Student: The target is a UPF0033 domain-containing protein from Candidatus Lokiarchaeota archaeon.

Target sequence: MRLEEMNEIPNYVDLTCTNLMLKLKINLKKLGEGKVLEFYSNREQFDNIKKPFSKNGYQIEANQVDDNKYHIRIGKK

Starting antibody Fv, with heavy (H:) and light (L:) chains each numbered sequentially: VH: EVQLVESGGGLVQPGGSLRLSCAASGFTIYRSDMHWVRQAPGKGLEWVARIIPNLGVTRYADSVKGRFTISADTSKNTAYLQMNSLRAEDTAVYYCSRIGLSFPPGSYVWGQGTLVTVSS VL: DIQMTQSPSSLSASVGDRVTITCRASQDDSGYVAWYQQKPGKAPKLLIYSDDNLQSGVPSRFSGSRSGTDFTLTISSLQPEDFATYYCQQTLKVPWTFGQGTKVEIK

A model of the two together, with the target as the first chain:
């Protein structure tokens, strides 16, 4: 079992769209090559971030884990 | 490298039981979204069940609810599918899969499958 | 649940042809679509993930695209090794749903 797979995934479901976008821009700027930013979001948040980050050289994946709760993974292409 | 290996398939009579295993290597299943998908001979792909071990989340296809139980043993890095009250229509190759975002990209993983034949 | 309607169910094409396979999701909230190639007796092989991302090791003649609820797999120049059955899959929500498959035969 890898240690990085034991870390808690932050839950951003309650963040505003503006605060989420700011947090993602800051954290993705720090993200090393080959690394992944993971968090939980709601559907509206996912829909709002998919297109802008995909167009800016990021790969975004999502899967639903609970009602209105999605596991989001973002990395550099 | 990331790998999934299924085992436990075989010939069983209707009403019987069988437990499939999916041993994972190269990643831990604790935070993974683990799935079983089956394919009847000459037919398409049918999703069966999912488990996300760290969240305690399970879901089942309607066709198997009440008969199949998906579980995980994170200490053995292995997922299981307990199949009870088996029927002829459960005859299929059963694949274990981890599908979703991983980096490097393309870490969607399928095992090679294990055949379950339900026949009298 | 999201139904994936795949077409055509089969096609015949010559080496070098451009081949297009489509899937339509029953709802606009299907999320991402994956495309698989499957040859007899083998596990499905991932070609495209997240609508349009090419899996590592897959030839660049394969591409994916989406327009609303319509998803497309394209083989720009069909090769002899490309005869197989192709499936689409929605991957966002469970139950995962697959298209019915498209058998591609070399003419």
């Amino acid at each position: 079992m890898r240690l990085e797979e034991m870390n808690e995934i932050p839950n951003y479901v309650d963040l505003t769209c503006t605060n989420l976008m700011l947090k993602l821009k800051i954290n993705l700027k720090k993200l090393g090559e080959g690394k992944v930013l993971e968090f939980y979001s709601n559907r509206e948040q996912f829909d709002n971030i998919k297109k802008p980050f995909s167009k800016n050289g990021y790969q975004i994946e999502a899967n639903q884990v609970d009602d209105n709760k999605y596991h989001i993974r973002i990395g550099k292409k | 490298e990331v790998q999934l290996v299924e085992s436990g398939g075989g010939l069983v009579q209707p009403g019987g039981s069988l437990r499939l295993s999916c041993a994972a290597s190269g990643f831990t299943i604790y935070r993974s979204d683990m799935h079983w998908v089956r394919q009847a001979p000459g037919k398409g792909l049918e999703w069966v069940a999912r488990i996300i071990p760290n969240l305690g989340v399970t879901r089942y296809a309607d066709s198997v609810k009440g008969r199949f139980t998906i579980s995980a043993d994170t200490s053995k890095n292995t997922a299981y599918l307990q199949m009870n009250s088996l029927r002829a229509e459960d005859t299929a190759v059963y694949y274990c899969s981890r599908i979703g975002l991983s980096f490097p990209p393309g870490s969607y993983v399928w095992g090679q499958g294990t055949l379950v034949t339900v026949s009298s | 649940d999201i139904q994936m309607t795949q077409s055509p169910s089969s096609l015949s094409a010559s080496v070098g042809d451009r081949v297009t396979i489509t899937c339509r999701a029953s709802q606009d909230d299907s999320g991402y679509v994956a495309w698989y190639q499957q040859k007899p007796g083998k596990a499905p092989k991932l070609l495209i993930y997240s609508d349009d991302n090419l899996q590592s090791g897959v030839p660049s003649r394969f591409s994916g695209s989406r327009s609303g609820t319509d998803f497309t797999l394209t083989i720009s120049s069909l090769q002899p090794e490309d005869f197989a059955t192709y499936y689409c899959q929605q991957t966002l929500k469970v139950p995962w749903t697959f298209g019915q498959g498209t058998k591609v035969e070399i003419k």

Tutor: All structures and changes in binding here are computed, and none has been confirmed by experiment.

Student: In the first trial, is the H:Arg31 to Tyr variant going to bind worse than the starting reference?

Tutor: Yes, it is predicted to be far worse. In CDR-H1, H:Arg31 forms a salt bridge with target Glu38 and hydrogen bonds to the backbone of Glu4, Glu5 and Asn7. The variant cannot be placed reliably, probably because a neutral ring cannot replace arginine's charge and multiple donors in this acidic patch.

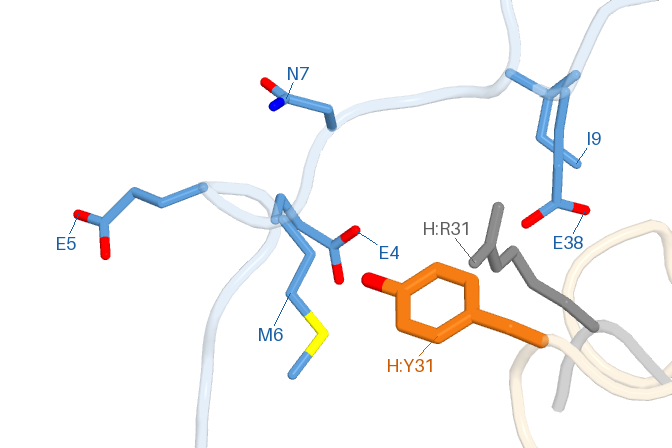
H:Arg31 to Tyr near target Glu4, Glu5, Asn7 and Glu38, with the old side chain gray, the new one orange and target residues blue. Dashes in these pictures mark polar contacts in a single prediction; the text follows the consensus of the predictions, so the two can differ.

Student: What do H:Gly26 to Asn and L:Leu92 to Asp together do to complex formation?

Tutor: It is predicted to be strongly disfavored. The H:Gly26 backbone bonds to target Arg2, while L:Leu92 in CDR-L3 nestles against target Phe46, Ala62 and Tyr70. Burying a carboxylate there is plausibly costly, but the variant's binding mode is uncertain and neither substitution is isolated.

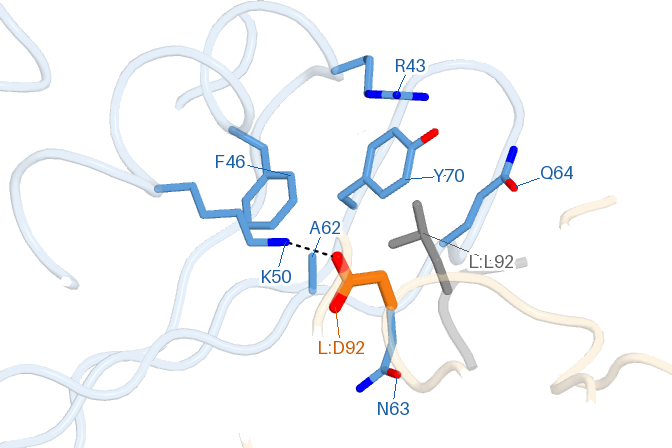
L:Leu92 to Asp near target Phe46, Ala62 and Tyr70.

Student: Do H:Leu101 to Arg and L:Ser50 to Asp make a stronger binder?

Tutor: No, a far weaker one is predicted, with no dependable placement. H:Leu101 in CDR-H3 grazes target Arg73, and L:Ser50 in CDR-L2 hydrogen bonds to target Glu61. Each substitution could put like charges together, so either may be responsible.

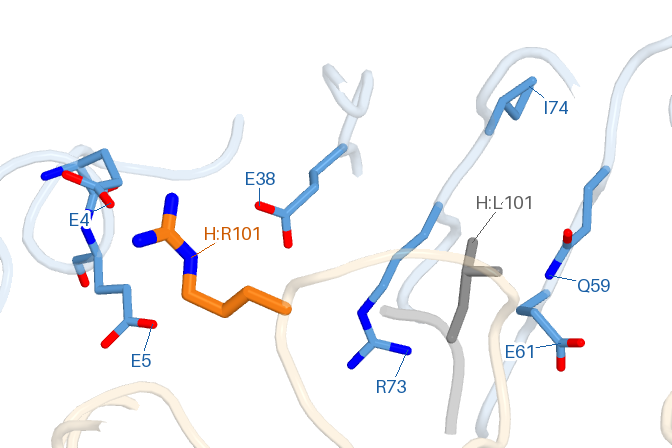
H:Leu101 to Arg, laid onto the earlier design's pose, near target Glu38, Glu61 and Arg73.

Student: Will H:Ile52 to Val with H:Phe103 to Asp bind worse?

Tutor: Yes, far worse in the prediction, which settles on no clear complex. H:Ile52 rests on target Val65, and H:Phe103 covers target Val36, Gln59 and Gly75. Both substitutions remove nonpolar surface and one adds charge, but their effects cannot be separated.

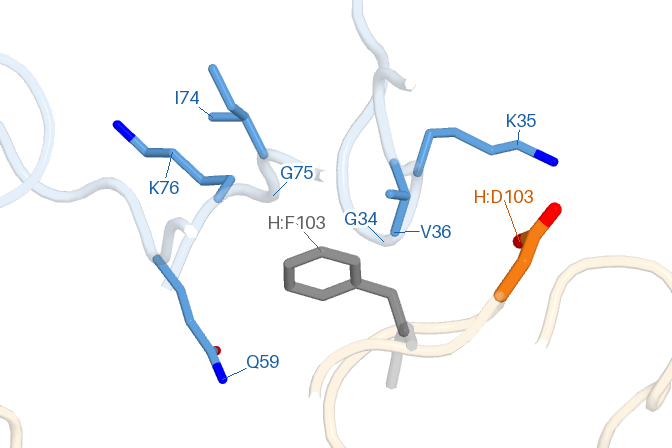
H:Phe103 to Asp near target Val36, Gln59 and Gly75.

Student: How does L:Tyr49 to Phe affect complex formation?

Tutor: It is predicted to be favored, and this becomes the reference. The framework ring still lies against target Gln59 but gives up its hydrogen bond there. Elsewhere, H:Pro105 gains contact with target Ile74 and H:Thr28 loses Met1. The ring seems to matter more than its hydroxyl.

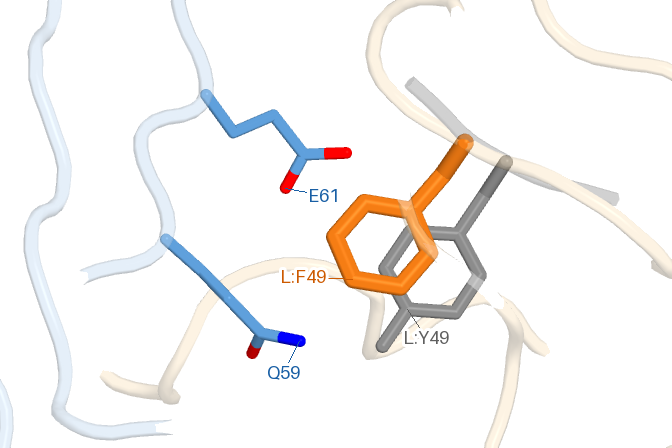
L:Tyr49 to Phe beside target Gln59 and Glu61.

Student: Is L:Tyr32 to Phe stronger than that reference?

Tutor: Yes, it is predicted to be stronger, and it is carried forward. This CDR-L1 ring keeps target Phe46, Lys50 and Glu61 and adds Ile60, while L:Ser30 gains a backbone hydrogen bond to Lys50. Without its hydroxyl, the ring probably fits better between the target's helix and strand.

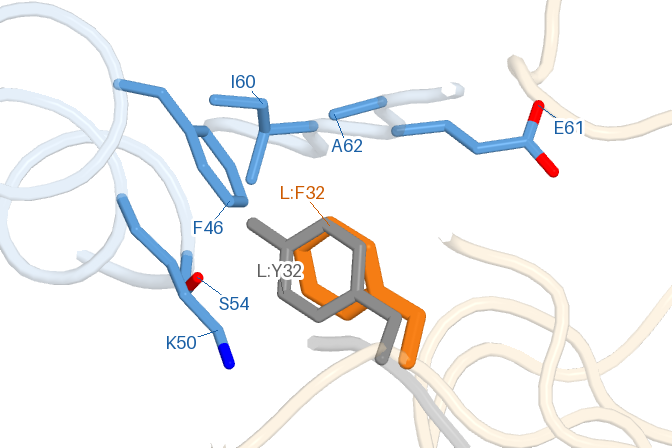
L:Tyr32 to Phe among target Phe46, Lys50, Ile60 and Glu61.

Student: Is H:Tyr30 to Val going to bind worse?

Tutor: No, about equally by prediction, so the reference stays. Neither side chain touches the target consistently, which may explain the tolerance.

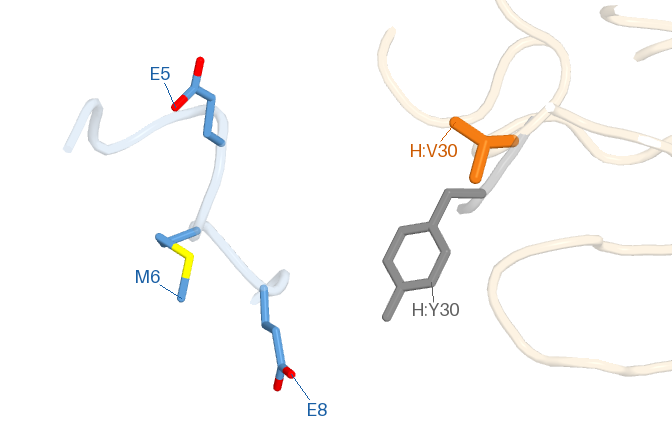
H:Tyr30 to Val near target Glu5, Met6 and Glu8.

Student: What should I expect of complex formation with L:Asn53 to Thr?

Tutor: It is predicted to be disfavored. L:Asn53 in CDR-L2 leans on target Gln59, which threonine only brushes, and H:Tyr108 also loses its packing against target Glu61. The shorter, branched side chain may lack the reach.

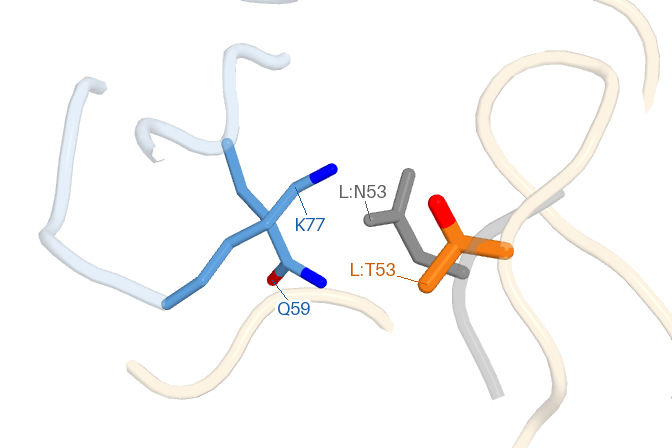
L:Asn53 to Thr near target Gln59 and Lys77.

Student: Is H:Thr28 to Glu a stronger binder?

Tutor: No, it is predicted to be equivalent and is not kept. Threonine's hydrogen bonds to target Glu5 vanish, and glutamate finds no lasting partner. New contacts, from H:Tyr30 to target Glu4 and from H:Pro105 to target Ile60 and Glu61, may compensate.

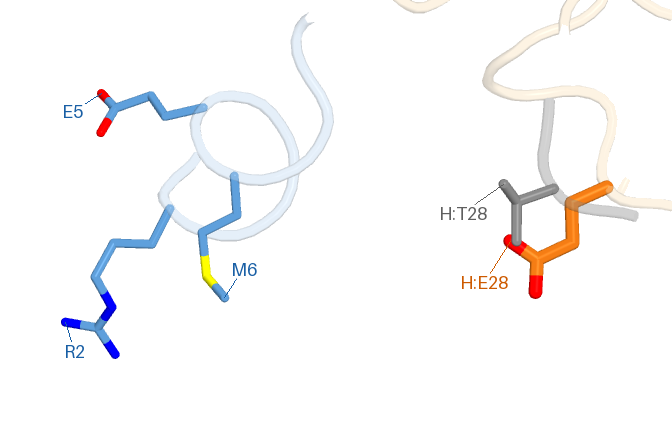
H:Thr28 to Glu near target Arg2, Glu5 and Met6.

Student: Will H:Leu101 to Ser with L:Ser30 to His bind worse?

Tutor: No, the pair is predicted to bind better and becomes the reference. Leucine only skims target Glu38 and its neighbors, whereas H:Ser101 hydrogen bonds to it, and H:Ser102 now bonds to Glu38 and the Glu4 backbone. L:His30 keeps the backbone bond to target Lys50 and adds hydrogen bonds to Arg43 and Asp47. A small hydroxyl suits a carboxylate, and histidine can both donate and accept, but neither substitution can be credited alone.

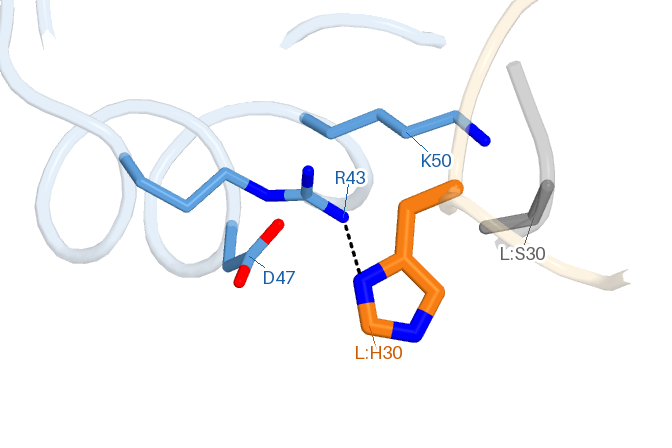
L:Ser30 to His near target Arg43, Asp47 and Lys50.

Student: What does H:Gly106 to Thr do to complex formation?

Tutor: It is predicted to be disfavored. The glycine's backbone bond to target Glu61 disappears, as do the H:Ser102 bonds to Glu4 and Glu38. Threonine makes no stable contact and may disturb a CDR-H3 shape that glycine permits.

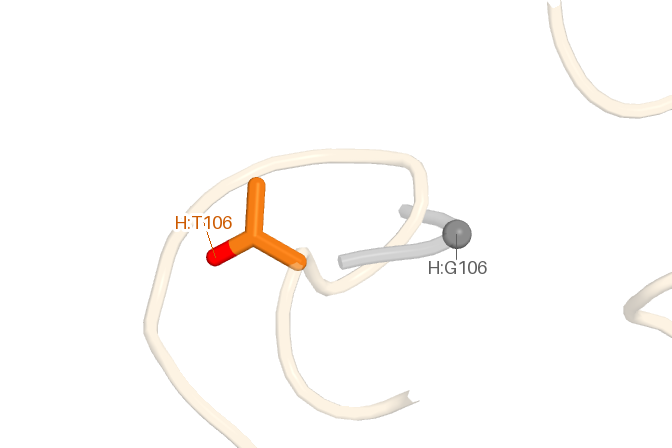
H:Gly106 to Thr, with the old binder laid onto the new pose and no target residue close enough to draw.

Student: Is H:Leu55 to Tyr stronger than the reference?

Tutor: No, the prediction is about level, so leucine stays. This CDR-H2 position trades packing against target Tyr40 and Val65 for packing and hydrogen bonds with Asp66 and Lys69, apparently an even exchange.

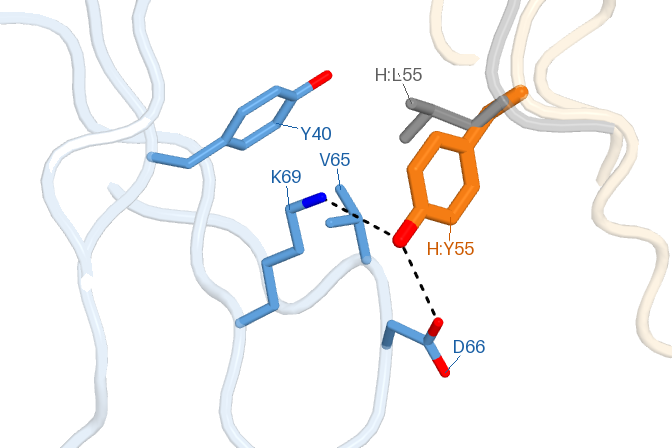
H:Leu55 to Tyr near target Tyr40, Val65, Asp66 and Lys69.

Student: Is L:Phe32 to Tyr going to bind worse?

Tutor: Yes, it is predicted to be far worse. Tyrosine keeps target Lys50 but loses Phe46, Ile60 and Glu61, and distant CDR-H1 bonds to target Glu4 and Glu5 go too. This agrees with the earlier trial here, suggesting that the hydroxyl fits poorly and may shift the whole binder.

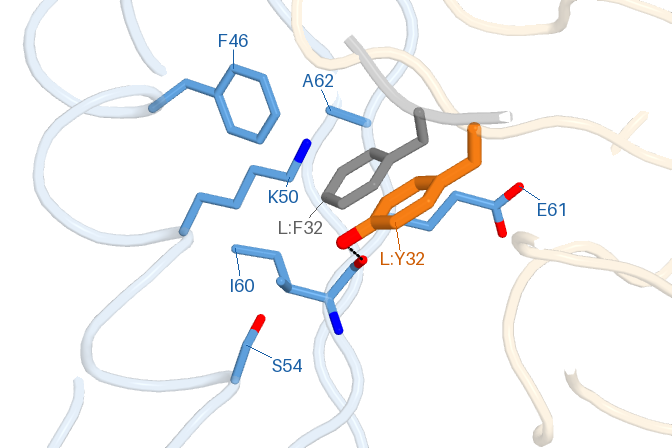
L:Phe32 to Tyr among target Phe46, Lys50, Ile60 and Glu61.

Student: How does complex formation respond to H:Asp33 to His?

Tutor: It is predicted to be essentially unaffected, and the reference stands. Aspartate hardly reaches target Asn63, while histidine contacts both Asn63 and His71, hydrogen bonding to the latter. H:Ser102 loses bonds to target Glu4 and Glu38, perhaps cancelling the gain.

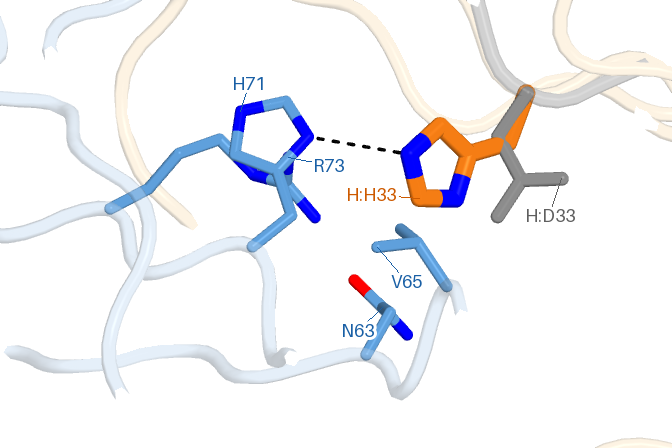
H:Asp33 to His near target Asn63 and His71.

Student: Does H:Thr28 to Val give a stronger binder?

Tutor: No, an equivalent one is predicted, so threonine stays. Similarly shaped valine keeps the contact with target Met1 and the backbone bond to Glu5, replacing the side-chain hydrogen bond with packing. As with glutamate, the hydroxyl appears dispensable.

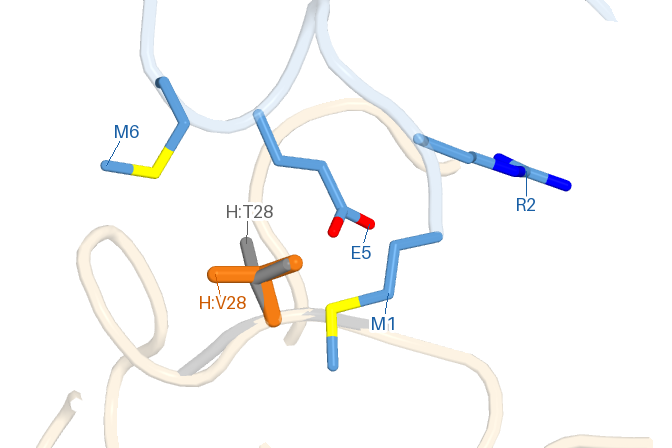
H:Thr28 to Val near target Met1 and Glu5.

Student: Will L:Phe49 to Tyr with L:Trp96 to Phe bind worse?

Tutor: Yes, it is predicted to be worse. L:Tyr49 hydrogen bonds to target Gln59 in place of packing, and L:Phe96 grazes target Asn63 where tryptophan has no regular contact. The bond from H:Ser101 to target Glu38 is lost. This fits the earlier preference for L:Phe49, though L:Trp96 to Phe may contribute.

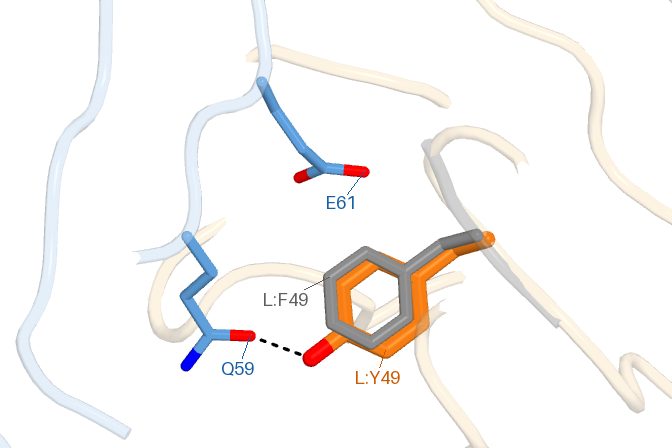
L:Phe49 to Tyr beside target Gln59 and Glu61.

Student: What happens to complex formation with L:Asp29 to Gln?

Tutor: It is predicted to be disfavored. Glutamine keeps the backbone bond to target Arg43 and adds a side-chain one, but L:His30 loses its bond to target Asp47 and L:Gly31 its bond to Lys50. Those CDR-L1 losses, and perhaps the missing negative charge near Arg43, seem to outweigh even a new salt bridge between L:Asp51 and target Lys50.

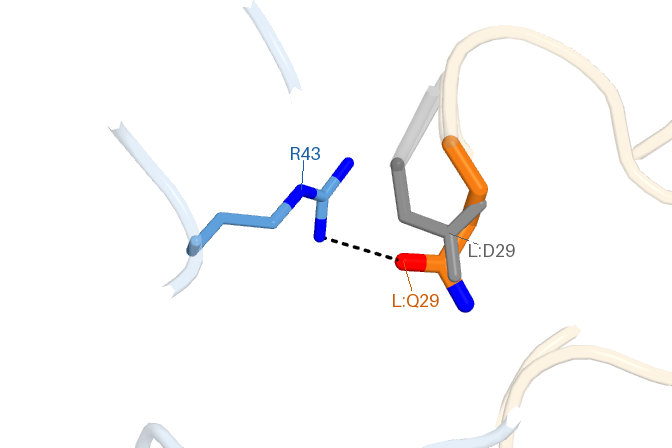
L:Asp29 to Gln beside target Arg43.

Student: Which design is best overall?

Tutor: The one combining L:Tyr49 to Phe, L:Tyr32 to Phe, H:Leu101 to Ser and L:Ser30 to His. It is predicted to bind far better than the start, with a confidently modelled interface.

Final sequence: VH: EVQLVESGGGLVQPGGSLRLSCAASGFTIYRSDMHWVRQAPGKGLEWVARIIPNLGVTRYADSVKGRFTISADTSKNTAYLQMNSLRAEDTAVYYCSRIGSSFPPGSYVWGQGTLVTVSS VL: DIQMTQSPSSLSASVGDRVTITCRASQDDHGFVAWYQQKPGKAPKLLIFSDDNLQSGVPSRFSGSRSGTDFTLTISSLQPEDFATYYCQQTLKVPWTFGQGTKVEIK

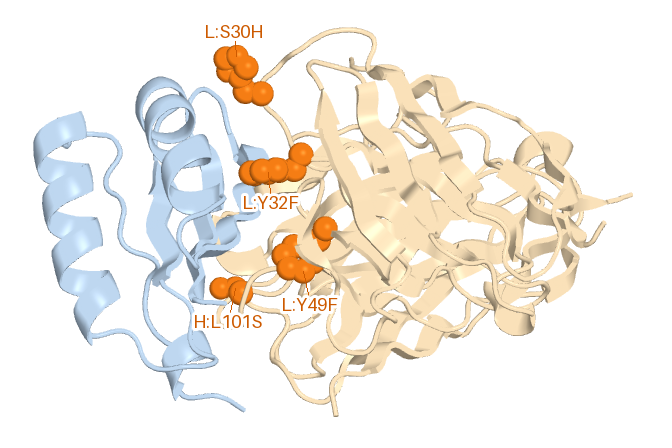
The whole final complex, with the target pale blue, the binder pale orange and side chains that differ from the start as orange spheres.

Student: What does this target want from a binder?

Tutor: The predictions favor phenylalanine over tyrosine at L:32, against target Phe46 and Ile60, and at L:49, against Gln59, with L:Asn53 alongside. Around target Glu4 and Glu38 they favor hydrogen-bond donors: positively charged H:Arg31 and small, polar H:Ser101 and H:Ser102. They favor keeping H:Gly106 by target Glu61, and L:Asp29 and L:His30 along the helix bearing Arg43, Asp47 and Lys50. Support for H:Ser101 and L:His30 comes only as a pair, and paired trials likewise suggest keeping L:Leu92 and H:Phe103 nonpolar.

Positions H:28, H:30, H:33 and H:55 tolerate the substitutions tried without predicted gain. The predictions argue against tyrosine at H:31 or L:32, branched side chains at H:106 or L:53, and probably new charges against nonpolar patches or like charges. An extra hydrogen bond does not appear worthwhile when it costs established contacts elsewhere.